# Mutating a minibinder against an NmrA family protein

The starting design is a 63-residue minibinder that rests a helix and a strand against its target, an NmrA family NAD(P)-binding protein from Actinomycetota.

Target sequence: MPGPGRAAMIAVTGASGALGGRVAVDAAVAAGVERIVYTSFFGAAPDTTFTFGRDHFHTEEHIKQTPLAWTFLRDNIYLDFMPVFVGEGGVIRGPAGDGRAAVVARDDIAASAAVALTEDGHAGAAYAMTGPEALTLAEVAQQVGQAAGRLVTYVPEARASRSPSGAPEWEIEGWVTSYAAIAAGELEPVSEDVERLTGRKPISLAGFLRDNQDSYRHLVKT

Starting design: MTEEERRRFMKFLRFLLVNLAALGSDVKEVFVISPSGEVFRLRVPPRPPEDDEEADRYIEQIG

The two are predicted to dock like this:
Amino acid sequence: MPGPGRAAMIAVTGASGALGGRVAVDAAVAAGVERIVYTSFFGAAPDTTFTFGRDHFHTEEHIKQTPLAWTFLRDNIYLDFMPVFVGEGGVIRGPAGDGRAAVVARDDIAASAAVALTEDGHAGAAYAMTGPEALTLAEVAQQVGQAAGRLVTYVPEARASRSPSGAPEWEIEGWVTSYAAIAAGELEPVSEDVERLTGRKPISLAGFLRDNQDSYRHLVKT
Amino acid sequence: MTEEERRRFMKFLRFLLVNLAALGSDVKEVFVISPSGEVFRLRVPPRPPEDDEEADRYIEQIG
């Protein structure tokens, strides 16, 4: 008689790694879940420039105190969102300077998570999840523009020159600190961990845009 | 979760399900928590689903 299937958990958190994630982790433990793959953030530490990276660090430390067999996928910024950063007039704005980020595709995160859940040897491991290349926001803008058939540019800005918006202070700070982390070079290192886990090269921004035309449809002139 | 955020998250869940099924293991059920705290139950089929409609049959929001 075959044994019953096992339950596992993937906690995919938002940019904050917030308290809700810890409550859900504790509930999974109470229900008898034994295995978690957690999507953390690249370079998560208590003092990173990106404020949500600090939240991810604290969630990692919480998970380590549970009986769960854990694996952390410390994701770089998702390349899937690059067309969303393009504002009115075809401009990406922010205080990233000439910094680079090794942006990663969400499909590679999904594939890597599946491997970590199903293959022995990943419990207690943390992986740096990056795409194949570190890009400046000017290079991102160029690639999005080429895919959409229109000019897209990056305009670097000083953070201090921005007026407050109606958004909550924590959201504004997260947004600003993500660009600052790029400017500081904190997101530039490229890792081979996606390829080691999945057996295939990570998806590039150019490849994503080619295969996911819906991602920039809002930028295409009617 | 906005309609656009949900569409992107469902794409992630479908691809995760396909990979879980293709790799084959005794993991038959996976719970996924979205960035905004929604809970999804994935029942892992014995073979990868052939399209999005089939994949969606194995994905249920439960919270």

The binder's first helix lies along the target helix spanning R106 to T118, while its strand pairs with target A8 to V12 through backbone hydrogen bonds. All structures and outcomes here come from computational predictions of the interface, not from measurements.

Each design is compared with the parent sequence, the best so far. Mutations are always in the binder and carry forward only where stated.

## F31Q

Binder F31 touches target A7 and pairs its backbone with A8 and I10. Can polar glutamine take its place?

Result: The design ranks far worse, with no reliable placement on the target. Glutamine can make the same backbone bonds, so the loss of hydrophobic character is the likely cause.

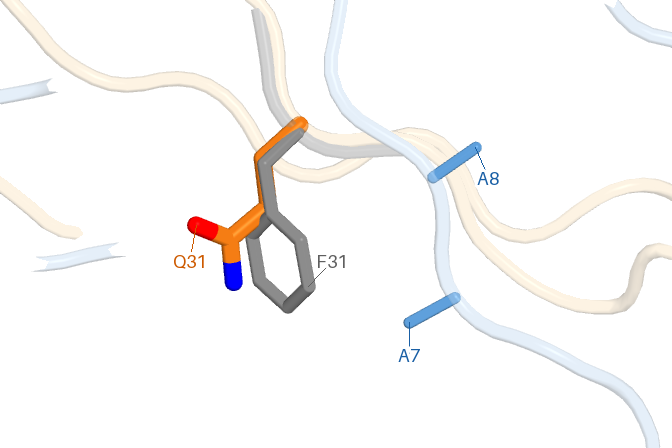
F31Q overlaid on the parent's pose near target A7 and A8, with the old side chain gray, the new one orange and target residues blue. Each close-up shows one of several predicted models, with close polar atoms joined by dashes; the text goes by what most predictions agree on, which may be fewer bonds.

## F12L

Binder F12 nestles among target V12, R106, I109 and A110. What happens with the smaller leucine?

Result: Predicted affinity is essentially unchanged. L12 retains only target R106, while binder R8 and F9 lose target F81 and V12, respectively. Leucine apparently suffices, though the contacts do not explain why.

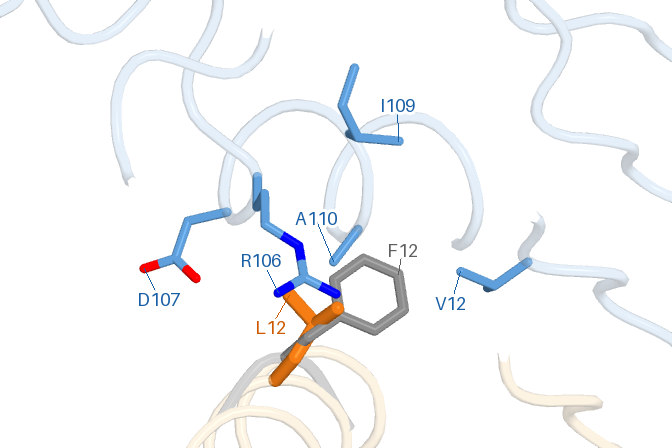
F12L among target V12, R106, I109 and A110.

## F12I and E29W

Isoleucine replaces binder F12 in that same patch, and tryptophan replaces binder E29, whose backbone bonds to target A8. How does the pair fare?

Result: It underperforms badly in silico, yielding no dependable complex. Isoleucine's branching may suit the helix poorly, or tryptophan may crowd the strand; their effects cannot be separated.

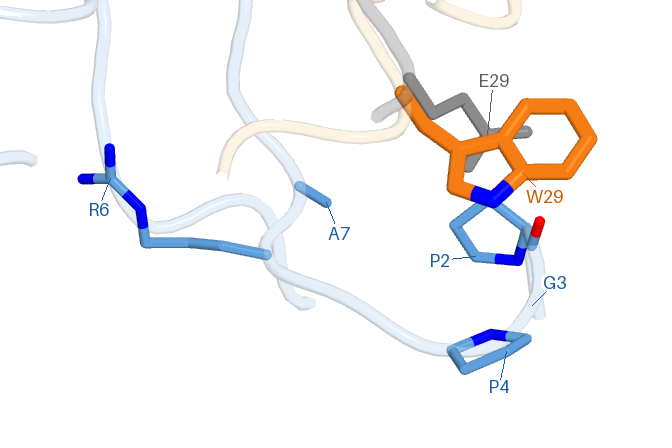
E29W near target P4, R6 and A7.

## L20W and I33W

Binder L20 touches target A114 and L117. Binder I33 touches target M9 and A24 and pairs with I10 and V12. Is there room for tryptophan at both?

Result: Predicted affinity is much lower, and the binder's position becomes uncertain. One or both side chains are probably too bulky.

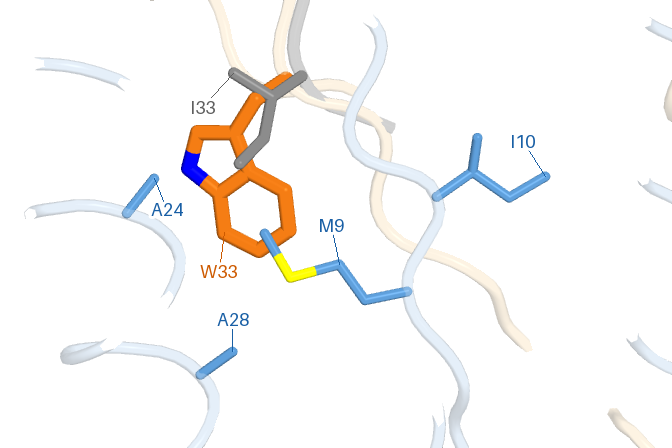
I33W overlaid on the parent's pose near target M9, I10, A24 and A28.

## F15Y and E29V

Binder F15 lies against target D107 and A110, and binder E29 pairs with target A8. What comes of adding a hydroxyl to the first and swapping the second for valine?

Result: The design outperforms its parent in silico, and both mutations carry forward. Y15 contacts target D107, while V29 grazes target A7 and A8. Tyrosine may suit its polar neighbor and valine favors strands, but neither can take sole credit.

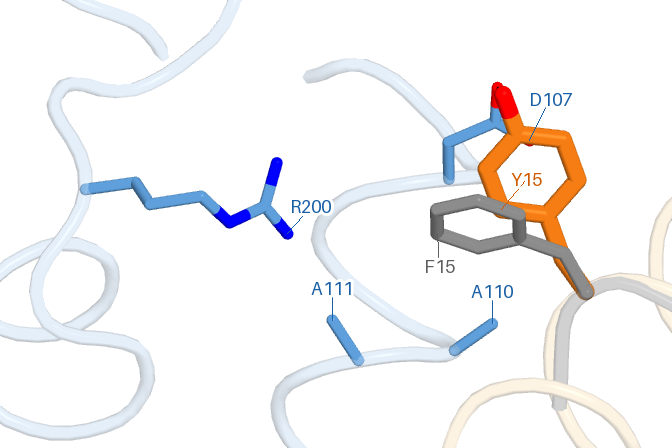
F15Y near target D107, A110, A111 and R200.

## L23W and K28S

Binder L23 now meets target A114, V115 and T118, and binder K28, in a loop, touches target G5. What if the first grows and the second shrinks?

Result: The pair is predicted to impair binding severely, and no trustworthy arrangement emerges. Tryptophan may crowd the target helix, although serine could also contribute.

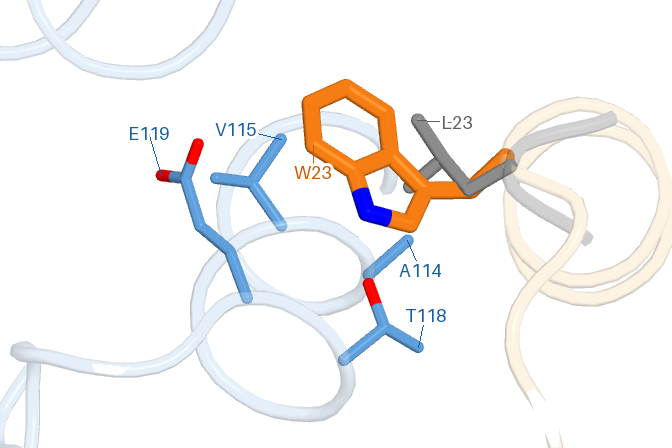
L23W beside target A114, V115, T118 and E119.

## R8W

Binder R8, early in the helix, leans on target F81. How does an aromatic ring compare with charged arginine?

Result: Predicted affinity is higher, so W8 joins the parent sequence. It still meets target F81, though binder F12 loses target R106. The broad ring plausibly makes a better partner for phenylalanine.

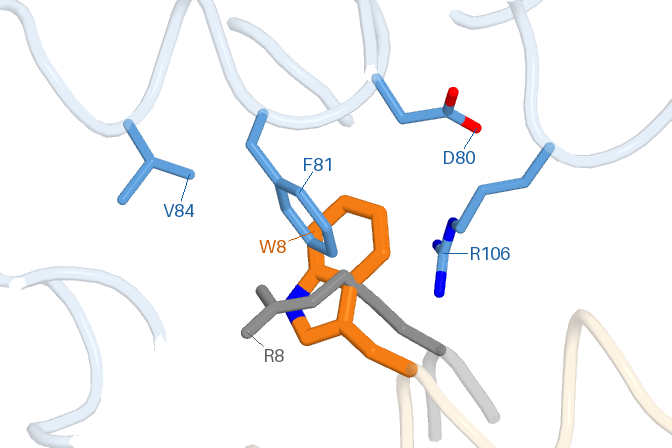
R8W near target D80, F81, V84 and R106.

## L16G

Binder L16 reaches from mid-helix to target I10 and A114. What follows from removing its side chain?

Result: This design ranks far worse. G16 only brushes target A110 and A114, probably leaving a hydrophobic gap and loosening the helix.

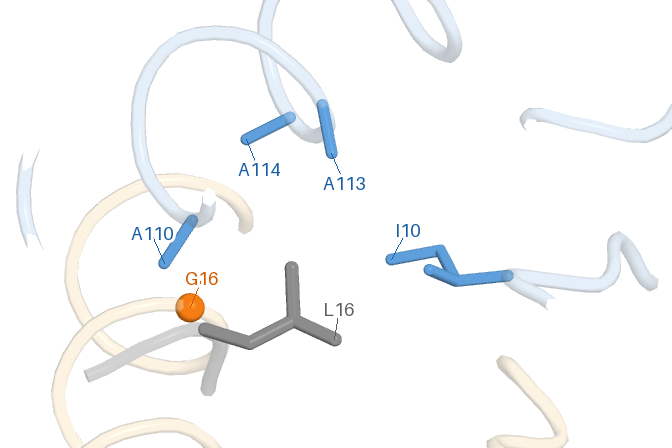
L16G facing target I10, A110, A113 and A114.

## N19H

Binder N19, one helical turn along, touches target A111. What does histidine's larger polar ring do here?

Result: The mutation is predicted to improve binding greatly and is kept. H19 hydrogen-bonds to target D107 and rests on A110 and A111. Binder Y15 gains target R106, while binder L16 loses target I10. Histidine seems to reach the acidic group while covering the alanines.

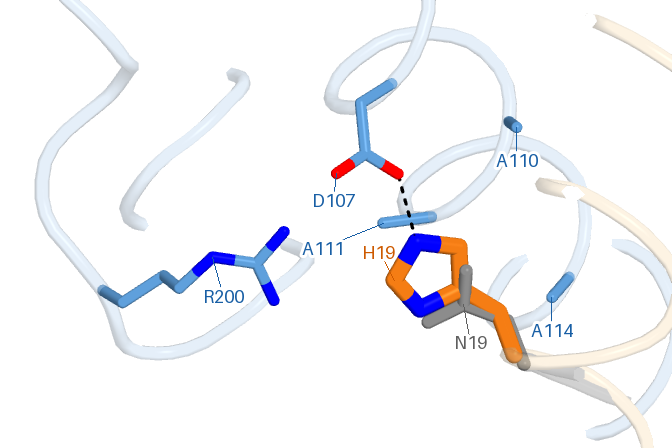
N19H near target D107, A110 and A111.

## V29E

Binder V29 now pairs with target R6 and A8 and touches A7. Does restoring the original glutamate matter?

Result: The ranking hardly moves, and V29 stays. E29 makes no lasting target contact, suggesting that this side chain matters little in the current parent sequence.

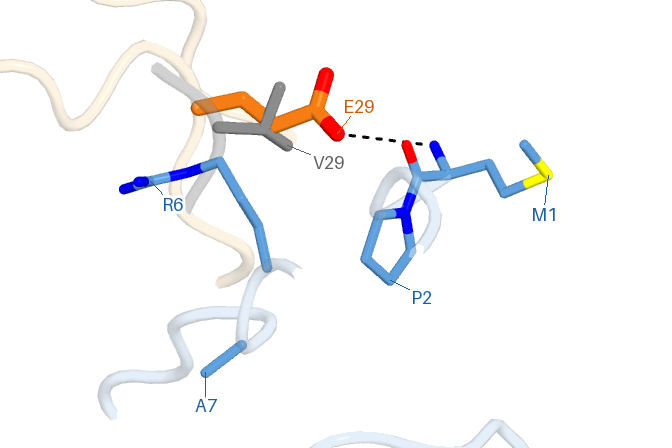
V29E near target M1, P2, R6 and A7.

## F12R

Binder F12 currently contacts target I10, V12, R106, I109 and A110. Can arginine serve there?

Result: Predicted affinity is far lower. R12 touches target V12 and hydrogen-bonds to Y78, while binder V29 loses its backbone bond to target R6. Since leucine is tolerated, charge in this largely hydrophobic patch is the likely problem.

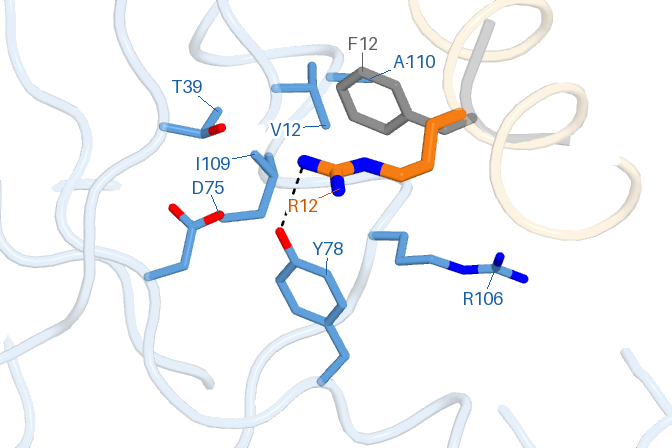
F12R among target V12, Y78, R106, I109 and A110.

## E5H and L23F

Binder E5 touches target P168 and hydrogen-bonds to the backbone of E169; binder L23 meets target A114 and V115. How do rings at both positions fare?

Result: The design underperforms in silico. H5 merely skims target E171, while F23 adds target T118. The lost hydrogen bond, the added bulk or both may be responsible.

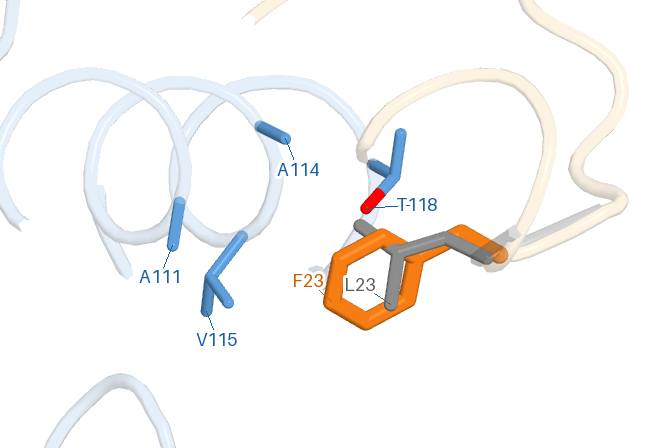
L23F beside target A111, A114, V115 and T118.

## I33G and P35Y

Binder I33 sits against target M9, A11 and A24, and binder P35, just past the strand, against target V12, T13, G14 and W170. What if bulk shifts from strand to loop?

Result: The design ranks about level, and neither mutation is kept. G33 has only a backbone bond to target A11. Y35 reaches target G17, A18, Y38 and H56 and hydrogen-bonds to T13, G20 and T39. Gains and losses may cancel.

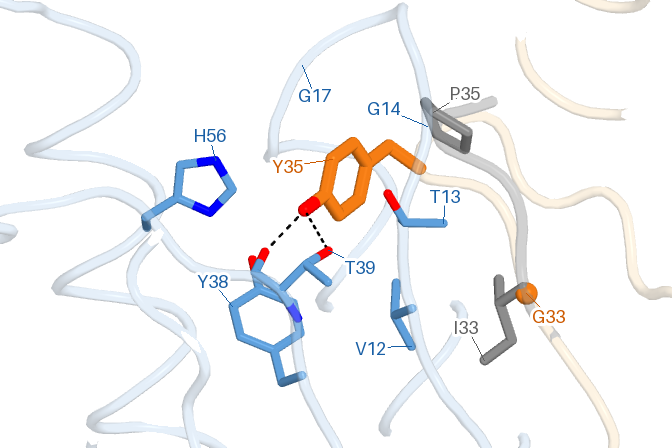
P35Y and I33G near target V12, T13, Y38, T39 and H56.

## Y15L

Binder Y15 lies against target R106 and D107. Does it need its ring and hydroxyl?

Result: Predicted binding is about the same, so Y15 remains. L15 still touches target D107, suggesting that neither feature is essential here.

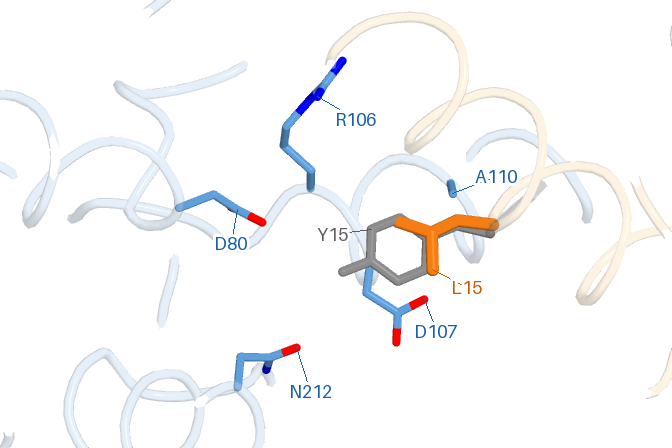
Y15L near target R106, D107 and A110.

## F31L

Binder F31 still pairs its backbone with target A8 and I10. Can leucine stand in?

Result: It matches the parent in silico, and F31 stays. L31 preserves the pairing and touches target M9. Set beside glutamine, this suggests that hydrophobicity matters more than aromaticity.

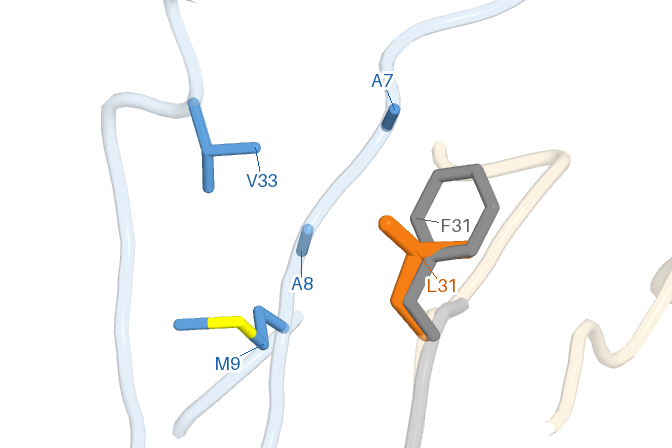
F31L near target A7, A8, M9 and V33.

## The final design and what the target favors

The best design carries R8W, F15Y, N19H and E29V. It ranks far better than the start, with a confidently predicted interface.

Final sequence: MTEEERRWFMKFLRYLLVHLAALGSDVKVVFVISPSGEVFRLRVPPRPPEDDEEADRYIEQIG

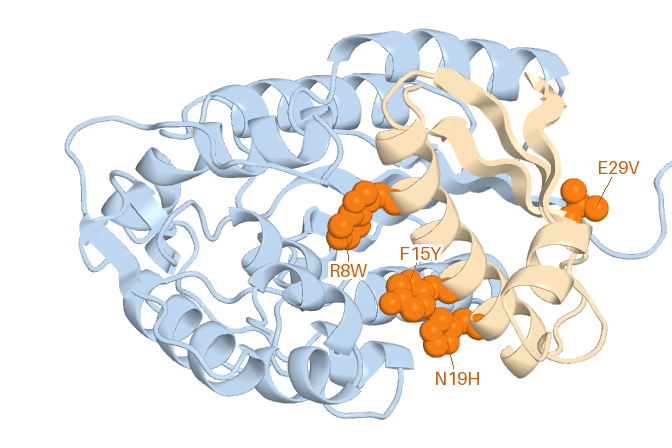
The final complex, with the target pale blue, the binder pale orange and side chains that differ from the start as orange spheres.

The predictions favor a binder with a mostly hydrophobic helix face and a strand that pairs with the target's. The clearest gains come from tryptophan at binder position 8, against target F81, and histidine at 19, within hydrogen-bonding reach of target D107. Binder positions 12, 16 and 31 appear to need hydrophobic side chains, with leucine adequate at each. Positions 15 and 29 are more forgiving.

The predictions disfavor arginine at binder position 12, glycine at 16 and glutamine at 31. Large aromatics at 20, 23, 29 and 33, and the replacement of binder E5, also look risky, though that evidence comes only from paired mutations.